# Substitutions in a nanobody against a DsrE/DsrF-like protein

The target was a DsrE/DsrF-like family protein from Psittacicella, possibly one domain of it.

Target sequence: MKLFIFRHSALSFQIQENLLRLEVYIQSLIASGQEPKEKVLVFVENLALPLVINQNVLEFSHQVRLVALKFQELIRKYNIEMICCSRSLLEWGYATEWVVLPEDKIGVHDLFNSEKYNIEQIFV

Starting nanobody, numbered sequentially rather than by an antibody scheme: EVQLVESGGGLVEAGGSLRLSCVASGLTSSLKIMAWFRQVPGQEREFVSHIALKSGATYYADSVKGRFTISRDNAKNAMYLQMNELKPDDTAVYYCAAVRSLFGPLLSEERYDFWGQGTQVTVSS

Predicted structure:
């Protein structure tokens, strides 16, 4: 699997580049007849936390909300596995109930060394 | 400009209850989060709870979870803290705080732009 880590502000150039890499890779998998859910893992931490927050719970700026909704729709459309950093949530004062993920997808992980995911490459 | 005024502090026996109020005035329409902090003399302000004003979503420090309940009344520009099962360790000056942005660590006092004068809560054993 390829791991995509989102840790920069939703409005940053780094987030835009990493989102583009993710979209391009997903399209390449589809073109080759592969399932994106089997090849892609997403991890969200730090300044990228607004990307995984239920937009009805916290009122982010319009620009942040648009990026977050586009991101969440991409994940949902292709059934991508996404994990949210629990330490980042604690440091920011965000409740785990505000995240659009089930509780077992919220944690602190060494995804590079995880036996579960078999990570081949990391994008940040 | 935003002004915050706390009330409802006082002396209470351990195991008792108090309700704190904070009323916001001035340019309040842009406020996103209101919070309670508390301070014991000689210590930094400690986060207690915050509430997202639009949705009503709440967050609590572990030390008060299950005992304290934060709420708001947007029509009155008010925030409340219901404090139940009070302990001597809850003795502090309680401060109301507010901020216009959801970005950054909301547990940190540096994040908040507006502060009240504080109200004393004293819990006797």
């Amino acid at each position: 699997m390829k791991l995509f880590i989102f840790r920069h502000s939703a409005l940053s150039f780094q987030i835009q580049e990493n989102l583009l890499r993710l979209e391009v890779y997903i399209q390449s998998l589809i073109a080759s007849g592969q399932e994106p859910k089997e090849k892609v893992l997403v991890f969200v931490e730090n300044l990228a936390l607004p990307l995984v927050i239920n937009q009805n719970v916290l009122e982010f700026s319009h620009q942040v909300r648009l990026v977050a909704l586009k991101f969440q729709e991409l994940i949902r459309k292709y059934n991508i596995e996404m994990i949210c950093c629990s330490r980042s949530l604690l440091e920011w004062g965000y409740a785990t109930e505000w995240v659009v993920l089930p509780e077992d997808k919220i944690g602190v992980h060494d995804l590079f060394n995880s036996e579960k995911y078999n990570i081949e490459q990391i994008f940040v | 400009e935003v002004q915050l005024v706390e009330s409802g502090g006082g002396l209470v026996e351990a195991g008792g209850s108090l309700r704190l109020s904070c009323v916001a005035s001035g340019l309040t329409s842009s406020l996103k989060i209101m919070a309670w902090f508390r301070q014991v003399p000689g210590q930094e302000r400690e986060f207690v709870s915050h509430i997202a004003l639009k949705s009503g979503a709440t967050y609590y420090a572990d030390s008060v979870k299950g005992r304290f309940t934060i709420s708001r009344d947007n029509a009155k520009n008010a925030m409340y803290l219901q404090m139940n099962e009070l302990k001597p360790d809850d003795t502090a000056v309680y401060y109301c705080a507010a901020v216009r942005s959801l970005f950054g660590p909301l547990l940190s006092e540096e994040r908040y732009d507006f502060w009240g004068q504080g109200t004393q809560v004293t819990v006797s054993s």

All structures and binding effects described here were predicted by computation, and none was measured.

## CDR3 and CDR2 along the target's Trp92 to Trp98 stretch

The first step changed the nanobody's glycine 104, in CDR3, to tryptophan, which was predicted to diminish binding. Gly104 had only grazed the target's Trp92, and the variant could not be placed on the target with confidence. Replacing glycine with the largest side chain demands room and restricts the backbone, either of which may have troubled this loop. The starting design remained the template, the best design so far and the basis for the next step.

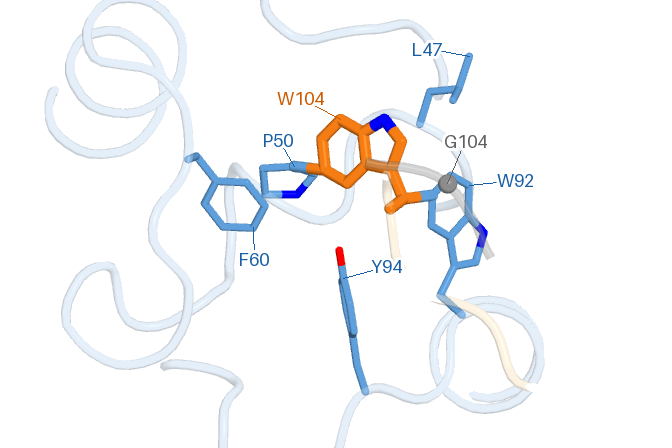
Glycine 104 to tryptophan near the target's Phe60, Trp92 and Tyr94, with the old side chain in gray, the new one in orange and target residues in blue. These views use one predicted model apiece and draw its polar contacts as dashes; the discussion ignores those that don't recur across predictions.

The next step combined alanine 52 to valine, threonine 58 to isoleucine and tyrosine 59 to phenylalanine, all in CDR2, and computed binding went up. Ala52 had hardly reached the target's Val57 and Leu58, whereas Val52 rested against Leu58. Ile58, like the threonine before it, only brushed the target's Ala95 and Trp98. Phe59 kept the tyrosine's contacts with the target's Gly93, Tyr94, Ala95 and Trp98. Better nonpolar packing at position 52 is a plausible explanation, but no substitution was tested alone. All three entered the template.

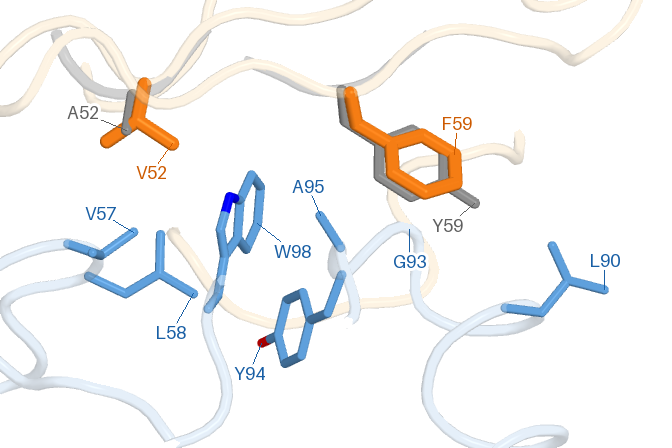
Tyrosine 59 to phenylalanine and alanine 52 to valine, with the target's Val57, Leu58, Gly93, Tyr94, Ala95 and Trp98.

Returning phenylalanine 59 to tyrosine, together with phenylalanine 103 to glycine and proline 105 to asparagine in CDR3, was predicted to be strongly deleterious. In the template, Phe59 lay along the target's Gly93 to Ala95 and Trp98, Phe103 leaned on its Pro50 and Trp92, and Pro105 skimmed its Glu91 and Trp92. No reliable complex emerged for the variant. Losing an aromatic ring and a rigid proline together could have loosened CDR3, though the separate effects are unknown. The template was kept.

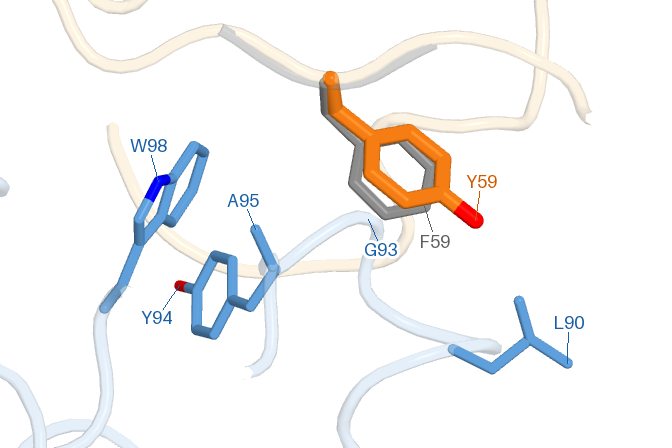
Phenylalanine 59 to tyrosine, with the variant laid onto the earlier pose beside the target's Gly93, Tyr94, Ala95 and Trp98.

## CDR3 and its neighbours around the target's Leu58, Phe60 and Trp92

Changing leucine 102 to methionine in CDR3 was predicted to diminish binding. Leu102 had nestled against the target's loop residues Leu58, Glu59 and Phe60 while its backbone hydrogen-bonded to Tyr94. Methionine preserved all of this except the contact with Phe60. That loss may explain the result, since a flexible chain need not settle where a branched one did. Leucine stayed in the template.

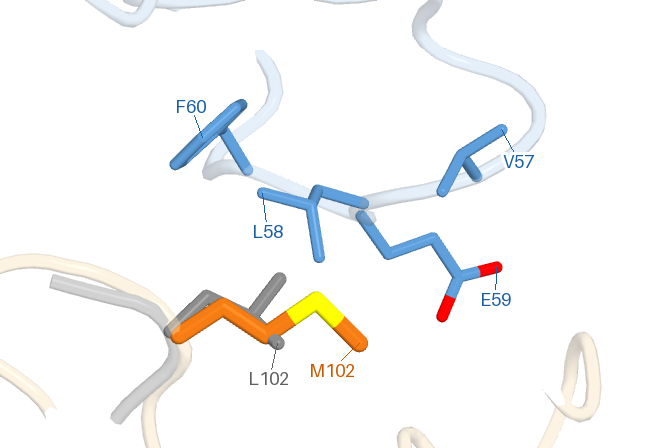
Leucine 102 to methionine beside the target's Val57, Leu58, Glu59 and Phe60.

Glycine 104 to tryptophan was then tried on the template with the altered CDR2, and computed binding went down sharply. The glycine had made only glancing contact with the target's Trp92 and Tyr94, and with tryptophan the binding position again became uncertain. The CDR2 changes had evidently not helped the loop accommodate it, and the variant was dropped.

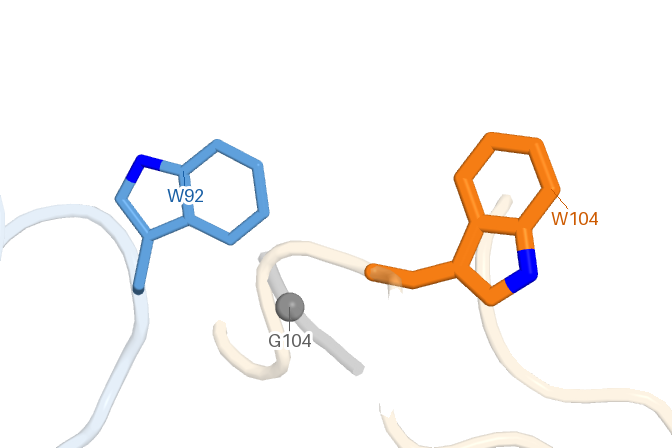
Glycine 104 to tryptophan, shown with the target's Trp92.

Pairing serine 55 to threonine, in CDR2, with glycine 104 to tryptophan was predicted to diminish binding greatly. Ser55 had sat against the target's Val57 and hydrogen-bonded to its backbone, while Gly104 lay at the edge of Trp92 and Tyr94. The variant had no trustworthy placement. Threonine retains a hydroxyl but adds a methyl group; its effect could not be read here, because Trp104 alone had already caused a large drop. Neither was retained.

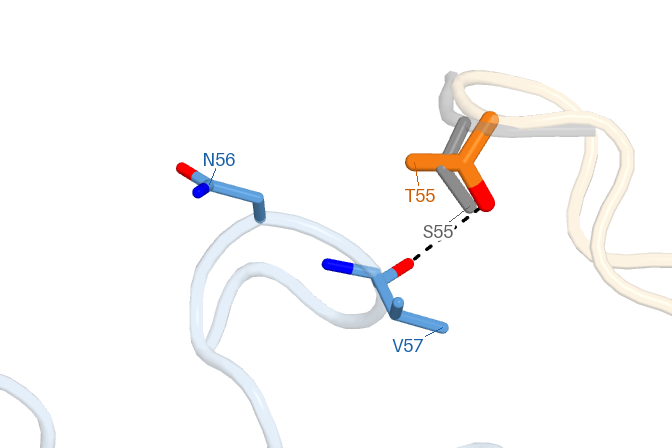
Serine 55 to threonine beside the target's Asn56 and Val57.

A step spanning all three CDRs, lysine 32 to tyrosine, valine 52 to leucine and phenylalanine 103 to tryptophan, was predicted to be highly deleterious. Lys32 had no stable contact in this template, but Val52 met the target's Leu58, and Phe103 met its Pro50 and Trp92. The modelling could not settle on a bound arrangement. Enlarging two side chains that already touched the target may have crowded the interface, although the tyrosine could also have contributed. The template stood.

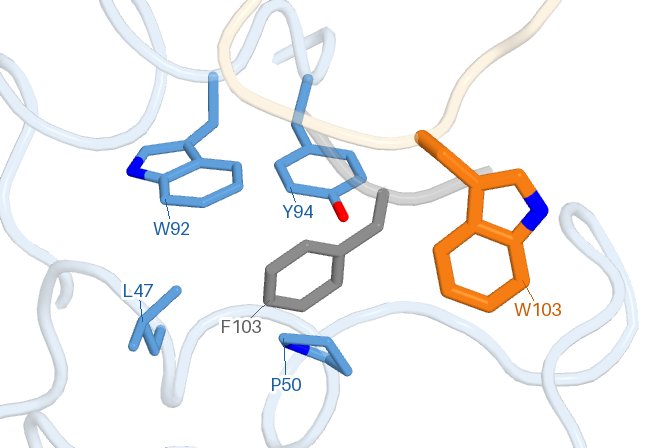
Phenylalanine 103 to tryptophan among the target's Leu47, Pro50, Trp92 and Tyr94.

Leucine 102 to valine was predicted to boost binding. The shorter side chain gave up contact with the target's Glu59 but still reached Leu58 and Phe60, and the backbone hydrogen bond to Tyr94 survived. The backbone of the nanobody's Gly104 also gained a hydrogen bond to Tyr94. A compact hydrophobic residue may have let CDR3 settle closer while still covering the nonpolar patch. Val102 was carried forward.

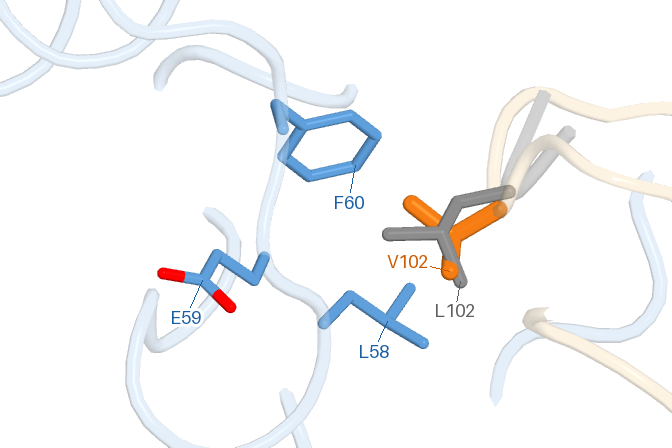
Leucine 102 to valine next to the target's Leu58, Glu59 and Phe60.

With glycine 104 to tryptophan and arginine 111 to glycine, both in CDR3, computed binding went up. Trp104 lost the glycine's hydrogen bond to the target's Tyr94 and only brushed Trp92, while position 111 made no lasting contact before or after. Around them the interface rearranged. Val102 left the target's Leu58, Phe60 and Tyr94 for Trp92, and the nanobody's Lys32 came against Leu58 and hydrogen-bonded to the backbone of Glu59.

The tryptophan's own contacts did not explain the gain. Val102 or the flexible Gly111 may have allowed a loop shape that accommodated it, but no variant separated these possibilities. Both substitutions joined the template.

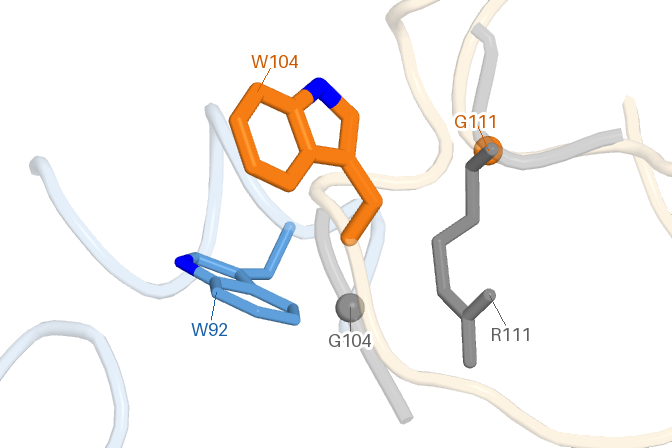
Glycine 104 to tryptophan and arginine 111 to glycine, with the old binder laid onto the new pose and the target's Trp92 drawn.

Next, valine 102 to methionine was predicted to be beneficial. Val102 had been resting on the target's Trp92, whereas Met102 reached Leu58 and Phe60. Elsewhere, the nanobody's Lys32 lost its contact with Leu58, and its His50 lost contact with Trp98. Methionine had missed Phe60 in the earlier template, so the rearranged loop probably suited a longer side chain. In both settings, the favored residue was the one that touched Leu58 and Phe60 together. Met102 became part of the template.

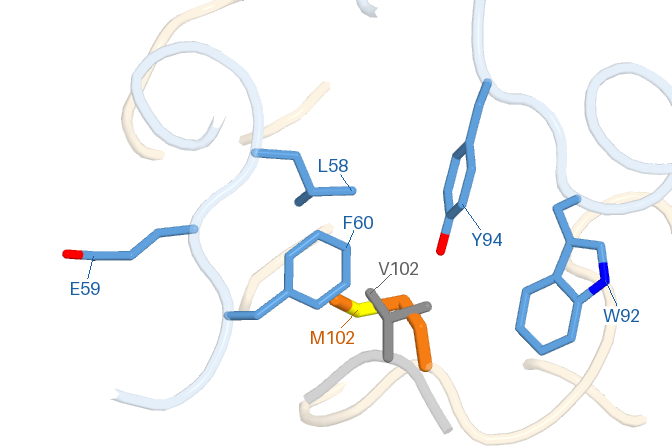
Valine 102 to methionine among the target's Leu58, Glu59, Phe60, Trp92 and Tyr94.

## CDR1, CDR2 and CDR3 at the target's Val57 to Glu59 loop and Leu90 to Trp92 helix

Computed binding went down steeply with valine 52 to phenylalanine, lysine 54 to arginine and proline 105 to leucine. Val52 had fitted against the target's Leu58 and Trp98, Lys54 had formed a salt bridge with Glu59, and Pro105 had lain against Glu91 and Trp92. The variant yielded no dependable complex. Since arginine keeps the positive charge, a bulky ring at 52 or the missing proline seems the likelier cause, though this is an inference. None was adopted.

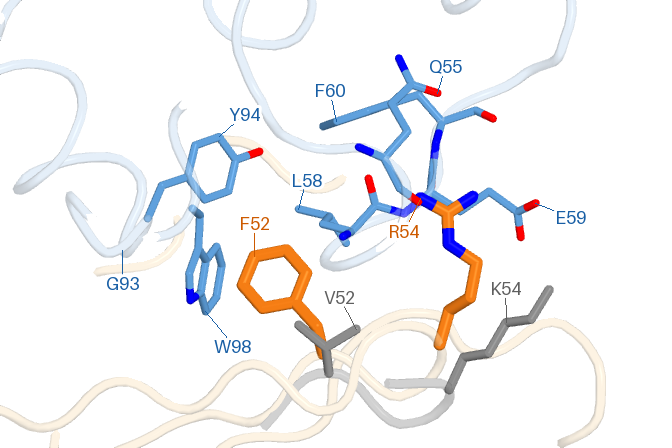
Valine 52 to phenylalanine and lysine 54 to arginine, with the variant laid onto the earlier pose near the target's Leu58, Glu59 and Trp98.

Serine 55 to asparagine, combined with proline 105 to isoleucine, was predicted to diminish binding severely. The template had used Ser55 to hydrogen-bond to the backbone of the target's Val57, and Pro105 to cover Glu91 and Trp92. Where the variant would sit was unclear. Asparagine holds its polar group farther out than serine, and isoleucine lacks the ring that fixes proline's backbone, so either could have disturbed a close fit. The template was unchanged.

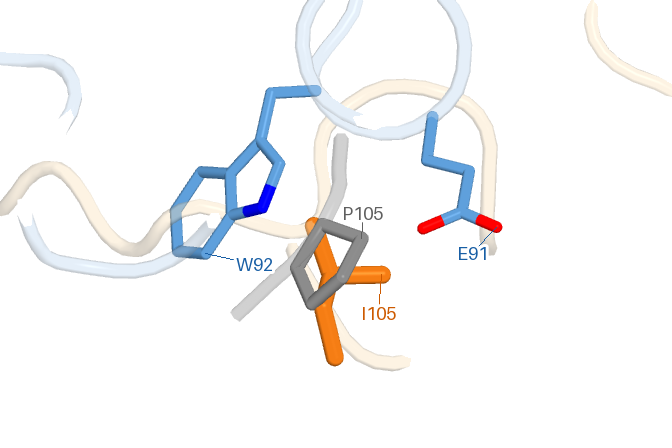
Proline 105 to isoleucine, with the variant laid onto the earlier pose beside the target's Glu91 and Trp92.

Isoleucine 33 to glutamate in CDR1, with phenylalanine 59 to tyrosine, was predicted to be very deleterious. Ile33 had pressed against the target's Leu58, and Phe59 against Gly93, Tyr94 and Ala95. No convincing bound structure was found. Tyr59 had made those same contacts in the starting design, which casts more suspicion on the glutamate: it would put a negative charge against a leucine and near the target's acidic Glu59. The pair was discarded.

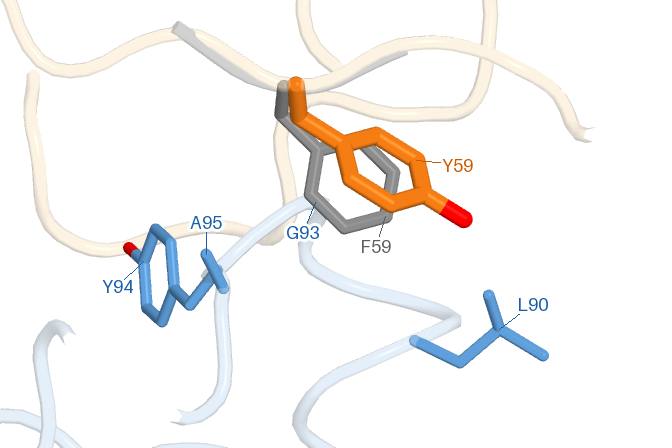
Phenylalanine 59 to tyrosine, with the variant laid onto the earlier pose near the target's Leu90, Gly93, Tyr94 and Ala95.

Another step changed lysine 32 to tyrosine, tryptophan 104 to methionine and leucine 107 to aspartate, and computed binding went far down. Lys32 had hydrogen-bonded to the backbone of the target's Glu59, and Trp104 had lightly touched Trp92. Leu107, in CDR3, had lain against the helical Leu90 and Glu91, with a backbone-to-backbone hydrogen bond to Glu91. The variant could not be positioned reliably. Aspartate would suit neither a nonpolar leucine nor a like-charged glutamate, but the other changes may have shared the cost. The template was retained.

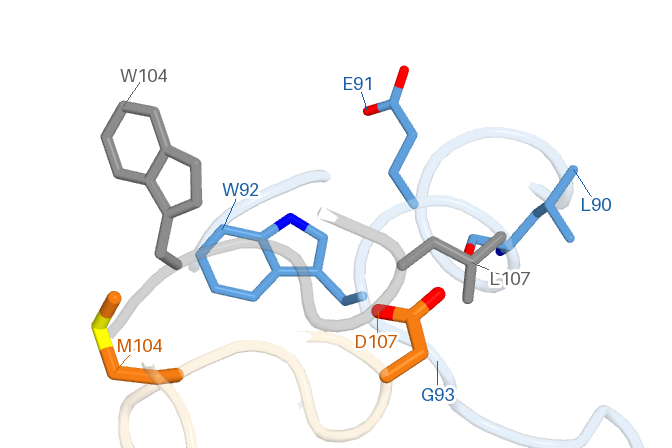
Leucine 107 to aspartate and tryptophan 104 to methionine, with the target's Leu90, Glu91, Trp92 and Gly93.

On its own, serine 55 to glycine was predicted to diminish binding. The serine had both touched the target's Val57 and hydrogen-bonded to its backbone, whereas glycine made no persistent contact. This single change suggests that the small hydroxyl side chain helped hold CDR2 to the target's loop. Ser55 stayed.

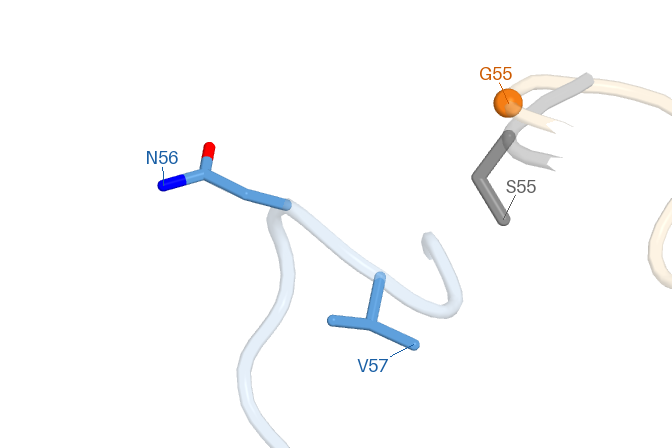
Serine 55 to glycine beside the target's Asn56 and Val57.

Alanine 57 to valine in CDR2, together with leucine 107 to isoleucine, was predicted to be strongly deleterious. The nanobody's new Val57 kept the alanine's contact with the target's Trp98 and added one with the target's own Val57. Ile107 still touched Glu91 but lost Leu90 and the backbone hydrogen bond.

The changes spread through the interface. The nanobody's Ile33 left Leu58, Pro105 left Glu91, and His50 traded packing against Gly93 for Trp98. Its Leu106 gained contact with Tyr94 and a backbone hydrogen bond to Trp92. These new contacts apparently did not repay the losses, and the variant was set aside.

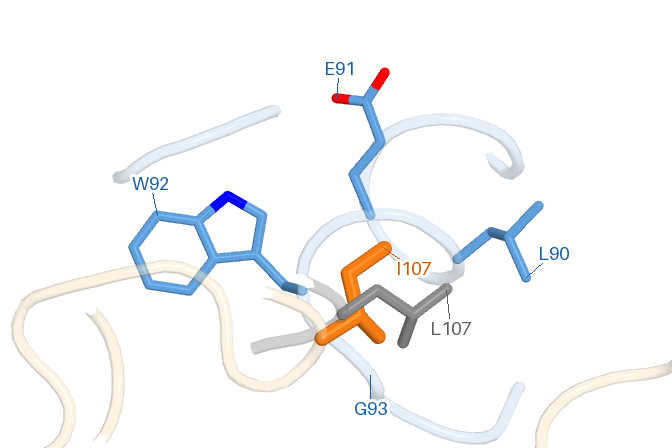
Leucine 107 to isoleucine beside the target's Leu90, Glu91, Trp92 and Gly93.

With leucine 107 to valine alone, computed binding went down. Like isoleucine, valine touched the target's Glu91 but lost Leu90 and the backbone hydrogen bond, and the same shifts appeared at the nanobody's Ile33, His50, Pro105 and Leu106. Both residues branch at the beta carbon, next to the backbone, which may have kept them from lying along the helix as leucine did. The larger drop in the previous step could have come from isoleucine, from the valine at 57, or from both. Leu107 was kept.

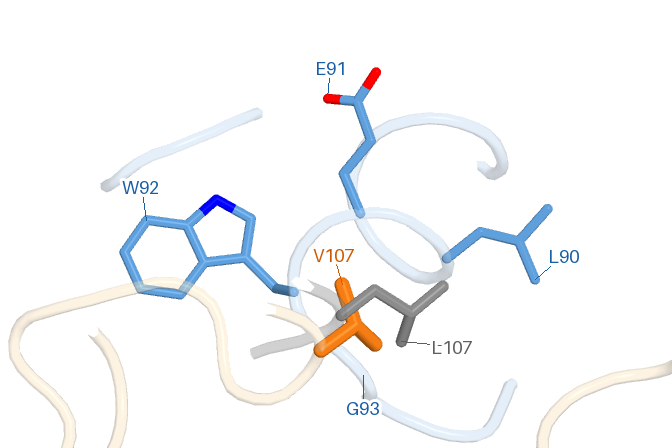
Leucine 107 to valine beside the target's Leu90, Glu91, Trp92 and Gly93.

## The interface as a whole

The best design was the template reached with valine 102 to methionine. It differed from the start by Val52, Ile58, Phe59, Met102, Trp104 and Gly111, had a confidently modelled interface, and was predicted to bind far better.

Its sequence: EVQLVESGGGLVEAGGSLRLSCVASGLTSSLKIMAWFRQVPGQEREFVSHIVLKSGAIFYADSVKGRFTISRDNAKNAMYLQMNELKPDDTAVYYCAAVRSMFWPLLSEEGYDFWGQGTQVTVSS

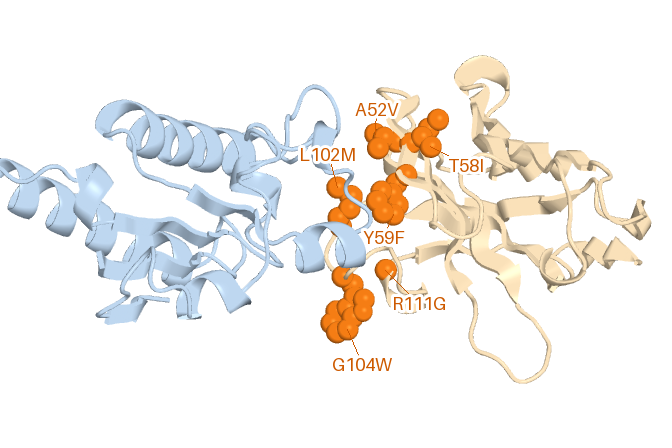
The whole final complex, with the target in pale blue, the nanobody in pale orange and the side chains that differ from the start as orange spheres.

The predictions favored nonpolar cover for the target's Leu58 and Phe60. The nanobody's Ile33 and Val52 met Leu58, and position 102 did best with a hydrophobic residue that reached both: valine in one loop arrangement, methionine in another. Small side chains at 52 and 57 lay against the target's Trp98, the ring of Phe59 covered Gly93 to Ala95, and His50 hydrogen-bonded to the backbone of Gly93.

Along the target's Val57 to Glu59 loop, the favored design had polar partners: Ser55 for the backbone of Val57, Lys32 for the backbone of Glu59, and Lys54 for its charge. At the Leu90 to Trp92 helix it had Pro105 and Leu107, with the backbones of Leu106 and Leu107 bonded to Glu91.

The predictions disfavored removing the serine side chain at 55 and placing beta-branched residues at 107. Variants with residues larger than valine at 52, acidic residues at 33 or 107, or replacements for Pro105 also fared poorly, though these changes were only tested in combinations. Tryptophan at 104 was favored only when introduced with Gly111 on the Val102 template, so a substitution in this CDR3 is best judged together with the rest of the loop.